The target is a pyridoxamine 5'-phosphate oxidase N-terminal domain-containing protein from Pseudonocardiaceae.

Target sequence: MTANSGPAPRTLTDDELVELLGKQRFGVLATVKRSGHPHLSTVLYQWDAKERVIRVSTTADRLKARQIRANPRVALHVSGPDVWSFAAVEGDAELVETTDGPDLAPDRRLTITFPATRLYGTALDVGPQAGG

Starting antibody Fv, numbered sequentially along each chain: VH: EVQLQESGPSLVKPSQTLSLTCSVTGDLVRLSRWSWIRKFPGNKLEYMGYIDFTRETYYHPSLKSRISITRDTSKNQHYLQLSSVTTEDTATYYCANKRGAYWGEGTLVTVSA VL: DIVLTQSPATLSVTPGDSVSLSCRASQSIDEELHWYQQKSHESPRLLIKYADILESGIPSRFSGSGSGTDFTLSINSVETEDFGMYFCQQSFRGTRTFGGGTKLEIK

Structure prediction before any mutation:
């Protein structure tokens, strides 16, 4: 019986997932098109670890706004520092318009906000010791 | 599936505080947004308010001095308190999620001496 | 405060008729207008969100239109199960109010 035939994926713990989300800045946001197919876009996100909330600030984007209003289910995929790890966050989004503050950019901004209703991810441990 | 159920007194005396509970199964109160709505005799609806997952609230202006919406995430419940009730607060009270996709069955509350 | 005025207060029709219900806002609310149905002894049911987006599971004979201050709910070929109360509700900038309702009744 071979107990170790190469690195196997492992499920990341909640602490590891939270750490990954906190260290990265970009992810792929999936929204649902009218057709039912996913729409993917690269976004800059913020992770609020205390509230367990994703926020994505964007210039008013009529396509994302309409998609989320029709179907609020979204997901964010965040790659780890290598290709072998990731965190994924699912939730139901709400759009919040911000008009506050001394804004140097007069553009209307929408914030896509969703709580993590599911948080998961995996990694492969491909370092020199994984061969053992 | 998500299910909501209102509970509380069916009769309240004027000047008292009405306290209602919404018990939620199939979803987590901490991770969503919750509303209270009431229906008066004569088929009039009033959106009383909501609480979101960051605990921010909205209250109808006419109720702002008397209403409180809170939650207890350990019991998976959210609550309505309405103080200083009068007979004009007699209504069927509903809890719902903020988007209006899931509703409780409603509970009739009569305010009478 | 944003006031929603629904008209007519009562609309009497025969099954098979096509009807339109009006909701007018006291100020522009963009597309932040939603429509609910409430039948006797039932909880409210969301029909249309954001003026013209049909909620999942709602029959296609229901449709919505409008923006700004004037909004319309249309029912193409009313069915017997459609009789009851119809309410508009706004969500502009986080606030929430209902209109006074329109009663759809059998002629």
């Amino acid at each position: 019986m071979t107990a170790n035939s190469g690195p196997a994926p492992r499920t990341l713990t909640d602490d590891e997932l939270v750490e990954l989300l906190g260290k990265q800045r970009f992810g792929v946001l999936a929204t649902v098109k009218r057709s039912g197919h996913p729409h993917l876009s690269t976004v800059l996100y913020q992770w609020d670890a205390k509230e367990r909330v994703i926020r994505v600030s964007t210039t008013a984007d009529r396509l994302k706004a309409r998609q989320i209003r029709a179907n609020p289910r979204v997901a964010l995929h965040v790659s780890g520092p290598d290709v072998w790890s990731f965190a994924a966050v699912e939730g139901d989004a709400e759009l919040v318009e911000t008009t506050d503050g001394p804004d140097l950019a007069p553009d209307r901004r929408l914030t896509i906000t969703f709580p993590a209703t599911r948080l998961y991810g995996t990694a492969l441990d491909v370092g020199p010791q994984a061969g053992g | 599936e998500v299910q909501l159920q209102e509970s509380g007194p069916s009769l309240v005396k004027p000047s008292q505080t009405l306290s209602l509970t919404c018990s939620v199964t199939g979803d987590l109160v901490r991770l969503s947004r919750w509303s209270w709505i009431r229906k008066f005799p004569g088929n009039k609806l009033e959106y009383m308010g909501y609480i979101d997952f960051t605990r921010e609230t909205y209250y109808h202006p006419s109720l702002k001095s008397r209403i409180s919406i809170t939650r207890d995430t350990s019991k998976n419940q959210h609550y309505l308190q309405l103080s200083s009730v009068t007979t004009e607060d007699t209504a069927t009270y509903y809890c719902a999620n903020k988007r209006g996709a899931y509703w409780g069955e409603g509970t009739l509350v009569t305010v009478s001496a | 405060d944003i006031v929603l005025t629904q008209s007519p207060a009562t609309l009497s029709v025969t099954p098979g008729d096509s009807v339109s219900l009006s909701c007018r806002a006291s100020q522009s609310i963009d597309e932040e207008l939603h429509w609910y149905q409430q039948k006797s002894h039932e909880s409210p049911r969301l029909l249309i969100k954001y003026a013209d987006i049909l909620e999942s599971g709602i029959p296609s004979r229901f449709s919505g239109s409008g923006s700004g201050t004037d909004f319309t709910l249309s029912i193409n070929s009313v069915e017997t199960e459609d009789f009851g109360m119809y309410f508009c509700q706004q969500s502009f900038r986080g606030t929430r109010t209902f209109g006074g309702g329109t009663k759809l009744e059998i002629k």

Every structure and outcome here comes from computation, not from experiment.

What happens when the starting design, the first template, receives light I53G?

The candidate ranks far lower, and no reliable complex is predicted. In the template, this CDR-L2 isoleucine rests against Arg69 and Ala70 on a target helix. Glycine has no side chain, so it probably forfeits important nonpolar contact.

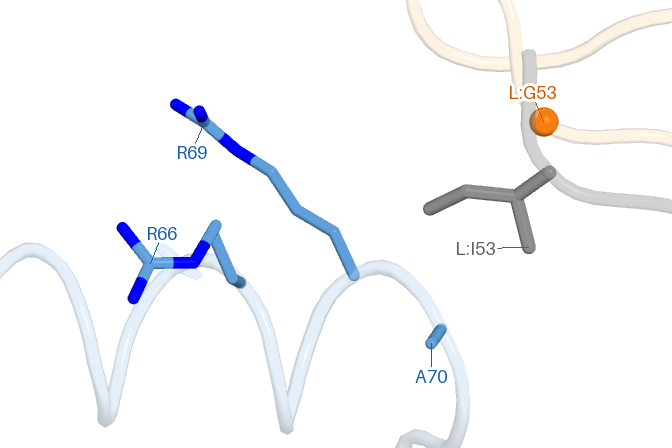
Light I53G is shown near target Arg66, Arg69 and Ala70, with the old side chain gray, the new one orange and target residues blue. Throughout, dashed lines are the polar contacts of just the one model drawn; the discussion ignores those that don't recur across predictions.

How do heavy F53M and R99N fare together?

Predicted affinity falls. Heavy Phe53 in CDR-H2 lies against target Val53, Thr113 and Pro115, and methionine keeps only the last two. In CDR-H3, neutral Asn99 gives up the arginine's contact with target Pro72 and its salt bridge to Asp92. Either loss could be responsible, and new contacts elsewhere do not compensate.

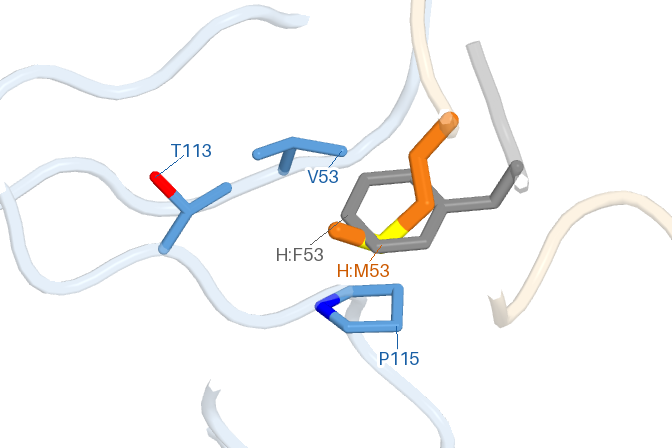
Heavy F53M is shown with target Val53, Thr113 and Pro115.

What about heavy L31V with R99K?

The predicted effect is strongly negative, leaving no dependable model of the complex. Valine shortens the CDR-H1 side chain that meets target Thr117. Lysine keeps the charge of heavy Arg99 but lacks its flat guanidinium group. Reach or shape may therefore matter, though the two effects cannot be separated.

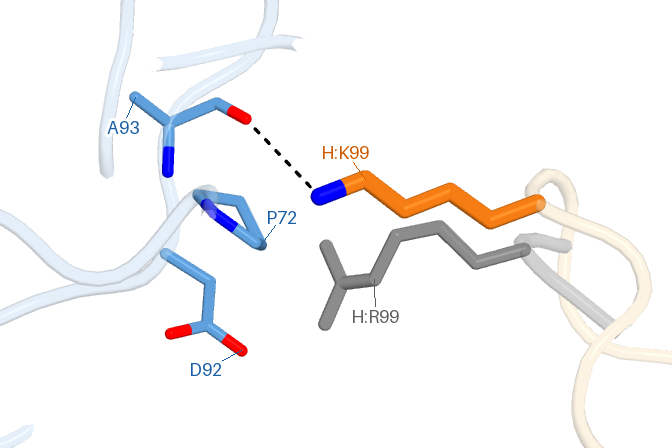
Heavy R99K is shown with target Pro72, Asp92 and Ala93.

What comes of heavy D52N and light Y50F?

This candidate ranks higher and becomes the template. Heavy Asp52 in CDR-H2 has no consistent partner, while asparagine grazes target Glu94, so removing a negative charge near that glutamate may help. Light Phe50 in CDR-L2 leans on target Arg69 as tyrosine does, suggesting that the hydroxyl is dispensable. Heavy Arg33 also gains a hydrogen bond to the backbone of target Thr113.

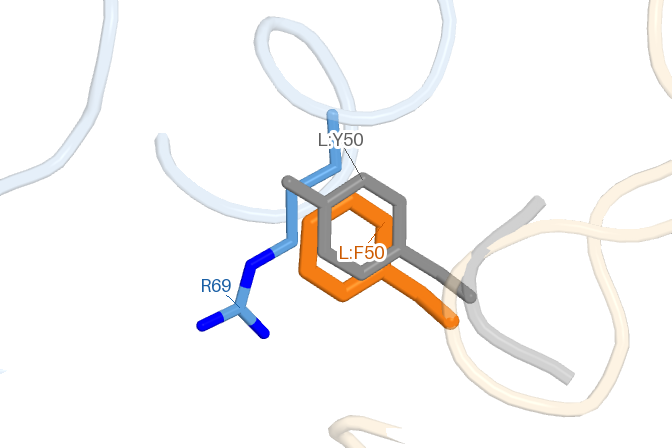
Light Y50F is shown with target Arg69.

What does light D30Y do?

Predicted affinity rises, and the replacement is carried forward. In CDR-L1, the aspartate's salt bridge to target Arg108, a loop residue, gives way to tyrosine lying against that arginine. Light Glu31 and Glu32 now both pair with Arg108, although Glu32 lets go of target Arg69. An aromatic ring flanked by acids plausibly suits arginine well, accommodating both its flat surface and its charge.

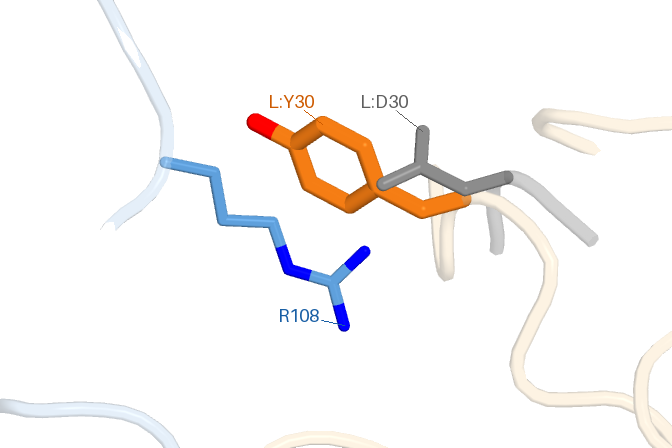
Light D30Y is shown with target Arg108.

And if heavy T54L is combined with light Y30D?

The pair is computed to be unfavorable. Leucine in CDR-H2 touches target Glu51 just as threonine does. The restored light Asp30 makes no lasting contact, whereas tyrosine covers target Arg108. Losing the ring is the likelier cause, given the previous candidate.

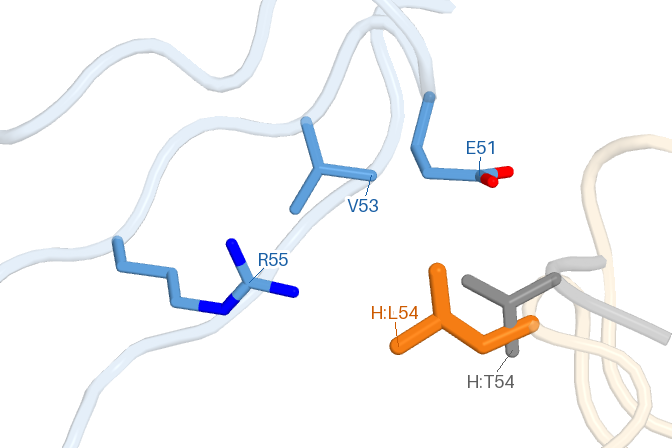
Heavy T54L is shown with target Glu51, Val53 and Arg55.

Where do light Y30N and F50G lead?

The candidate ranks much lower, and its placement on the target is uncertain. It removes two aromatic rings, one against target Arg108 and the other against Arg69. Neither asparagine nor glycine offers a comparable surface, which may explain the drop.

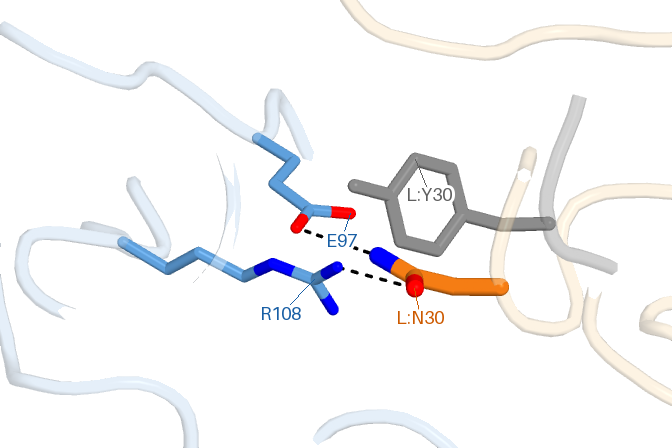
Light Y30N is shown with target Glu97 and Arg108.

What follows from heavy R33N and R55N?

Predicted affinity is essentially unchanged, and the template stays. Heavy Arg33 in CDR-H1 forms a salt bridge with target Glu94 and hydrogen bonds to the backbone of Asp92 and Thr113, while asparagine only brushes Glu94. Heavy position 55 in CDR-H2 loses a marginal contact with target Glu51. The contacts do not explain why giving up so much costs so little.

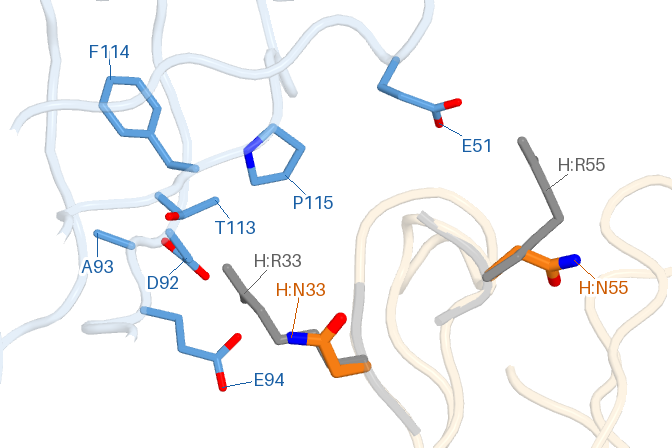
Heavy R33N and R55N are shown with target Glu51, Asp92, Ala93, Glu94, Thr113, Phe114 and Pro115.

How does heavy K98Y perform alongside light K49R?

Predicted affinity falls sharply. Tyrosine in CDR-H3 still touches target Glu94 but cannot reproduce the lysine's salt bridge. Light Lys49, a framework residue, sits against target Ala70 and hydrogen bonds to its backbone, whereas arginine bonds to the backbone of Arg69 and leaves Ala70. The lost charge pair, the altered fit at the helix, or both may be to blame.

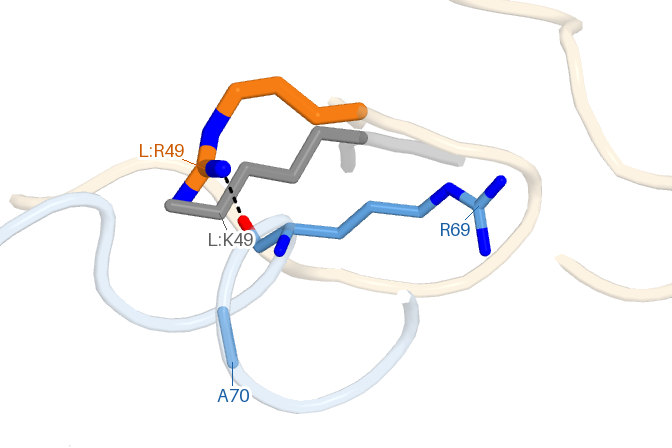
Light K49R is shown with target Arg69 and Ala70.

What is the effect of heavy F53D with light E31Y?

The combination is computed to be highly unfavorable, and no trustworthy complex emerges. Aspartate puts a charge where heavy Phe53 meets nonpolar target Val53 and Pro115. Tyrosine removes the charge through which light Glu31 pairs with target Arg69 and Arg108. Both look like poor chemical matches, but neither is tested alone.

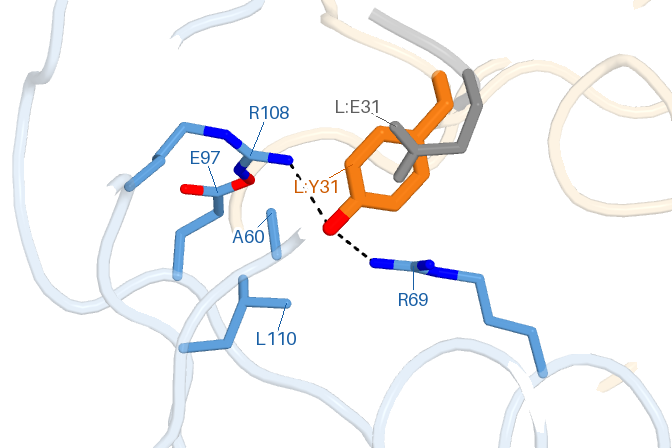
Light E31Y is shown with target Ala60, Arg69, Glu97, Arg108 and Leu110.

What happens with light F50Q and I53M?

The candidate ranks far lower, and the antibody shifts on the target. Glutamine still contacts target Arg69, but methionine retains only Ala70 of the isoleucine's two partners. Light Tyr30 also comes away from target Arg108. These flexible side chains may hold the helix less precisely than a ring and a branched aliphatic group do.

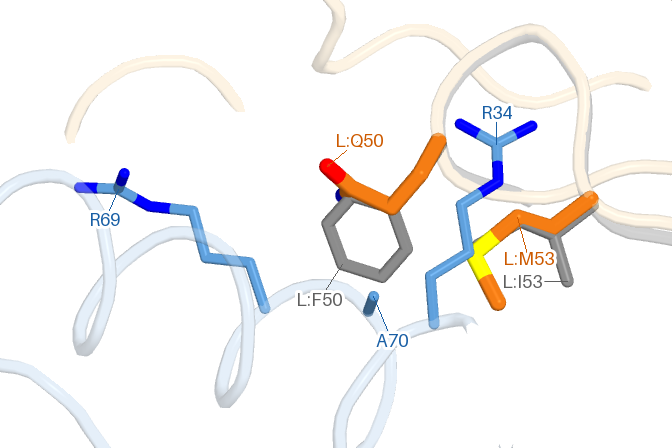
Light I53M and F50Q are shown with target Arg34, Arg69 and Ala70, the old binder overlaid on the new pose.

How do heavy G100D and light E32D turn out?

The predicted effect is positive, making this the new template. Heavy position 100 in CDR-H3 has no regular target contact before or after. Light Asp32 keeps the salt bridge to target Arg108, though it lies near the like-charged Glu97. Heavy Asn52 gains a hydrogen bond to target Glu94 and heavy Phe53 reaches it too, while heavy Arg33 loses some contacts. The benefit may be indirect and cannot be assigned to either replacement.

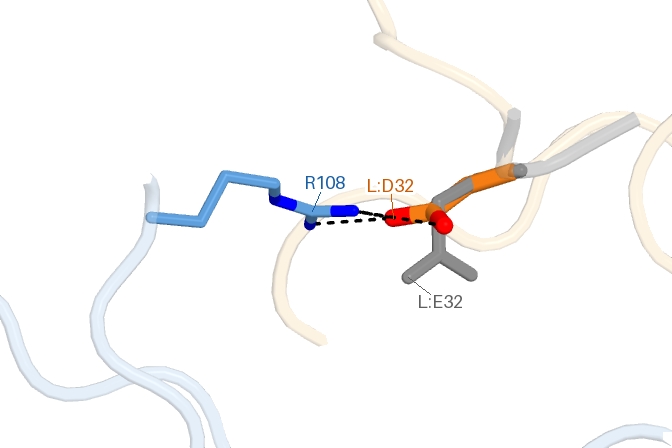
Light E32D is shown with target Arg108.

What results from heavy R30L and light I53T?

Predicted affinity falls steeply. Leucine in CDR-H1 makes no persistent contact but removes a positive charge near target Arg52, which should if anything help. Light Ile53 now spans target Arg66, Arg69 and Ala70, while the smaller, polar threonine reaches only Ala70. That loss is the more plausible cause, consistent with the glycine and methionine candidates.

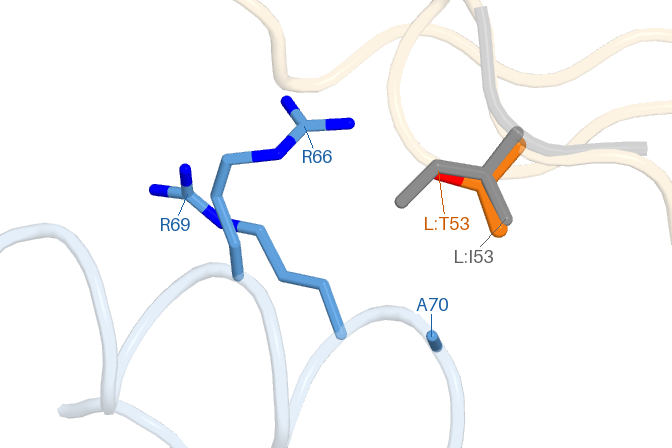
Light I53T is shown with target Arg66, Arg69 and Ala70.

What does heavy R33H do by itself?

It ranks lower. The arginine's salt bridge to target Glu94 becomes a glancing contact, and heavy Asn52 loses its hydrogen bond to the same residue. Since asparagine at heavy position 33 is tolerated in an earlier candidate, the cost may be specific to histidine or to this template.

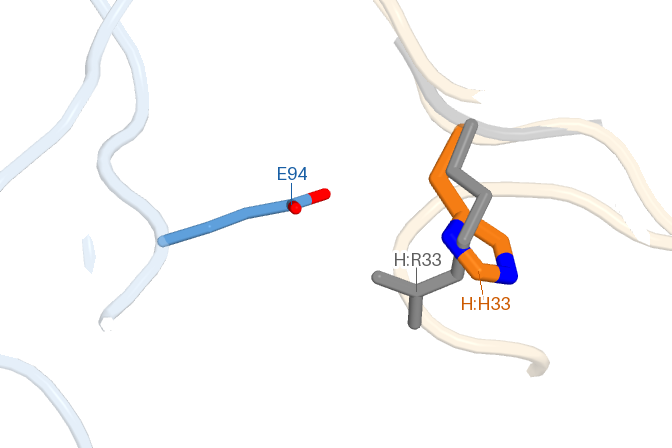
Heavy R33H is shown with target Glu94.

Which design comes out best overall?

It is the template carrying heavy D52N and G100D with light D30Y, E32D and Y50F. It ranks far higher than the start, and its interface is predicted with confidence.

Final sequence: VH: EVQLQESGPSLVKPSQTLSLTCSVTGDLVRLSRWSWIRKFPGNKLEYMGYINFTRETYYHPSLKSRISITRDTSKNQHYLQLSSVTTEDTATYYCANKRDAYWGEGTLVTVSA VL: DIVLTQSPATLSVTPGDSVSLSCRASQSIYEDLHWYQQKSHESPRLLIKFADILESGIPSRFSGSGSGTDFTLSINSVETEDFGMYFCQQSFRGTRTFGGGTKLEIK

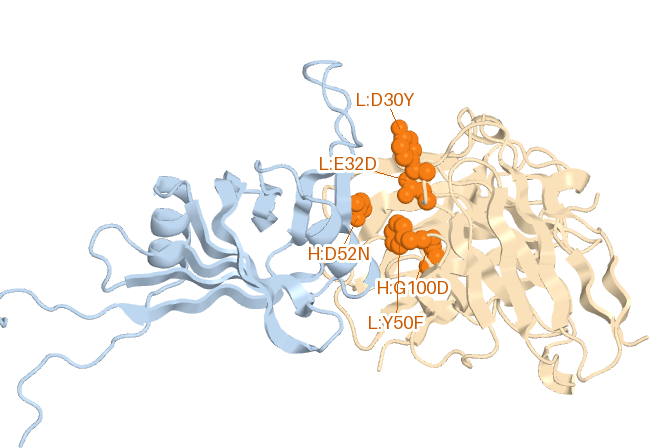
The final complex is shown with the target pale blue, the binder pale orange and side chains that differ from the start as orange spheres.

So what does this target want from a binder?

The predictions favor close side-chain contact with the target helix bearing Arg66, Arg69 and Ala70, supplied by isoleucine at light 53, an aromatic ring at light 50 and lysine at light 49. Around target Arg108, they favor tyrosine at light 30 beside acids at light 31 and 32. Light Ile53 and Tyr30 have the clearest support, because each position is tested alone.

On the heavy chain, the favored design places Phe53 over target Val53 and Pro115, neutral Asn52 and basic Arg33 by target Glu94, and Arg99 against target Pro72. It also retains heavy Leu31 and Lys98. Most of these preferences rest on paired replacements and are less certain.

The predictions argue against shrinking the side chains that meet the helix, removing the rings beside the target's arginines, putting a charge at heavy 53 or using histidine at heavy 33. Even conservative exchanges between lysine and arginine appear only in candidates that rank much lower.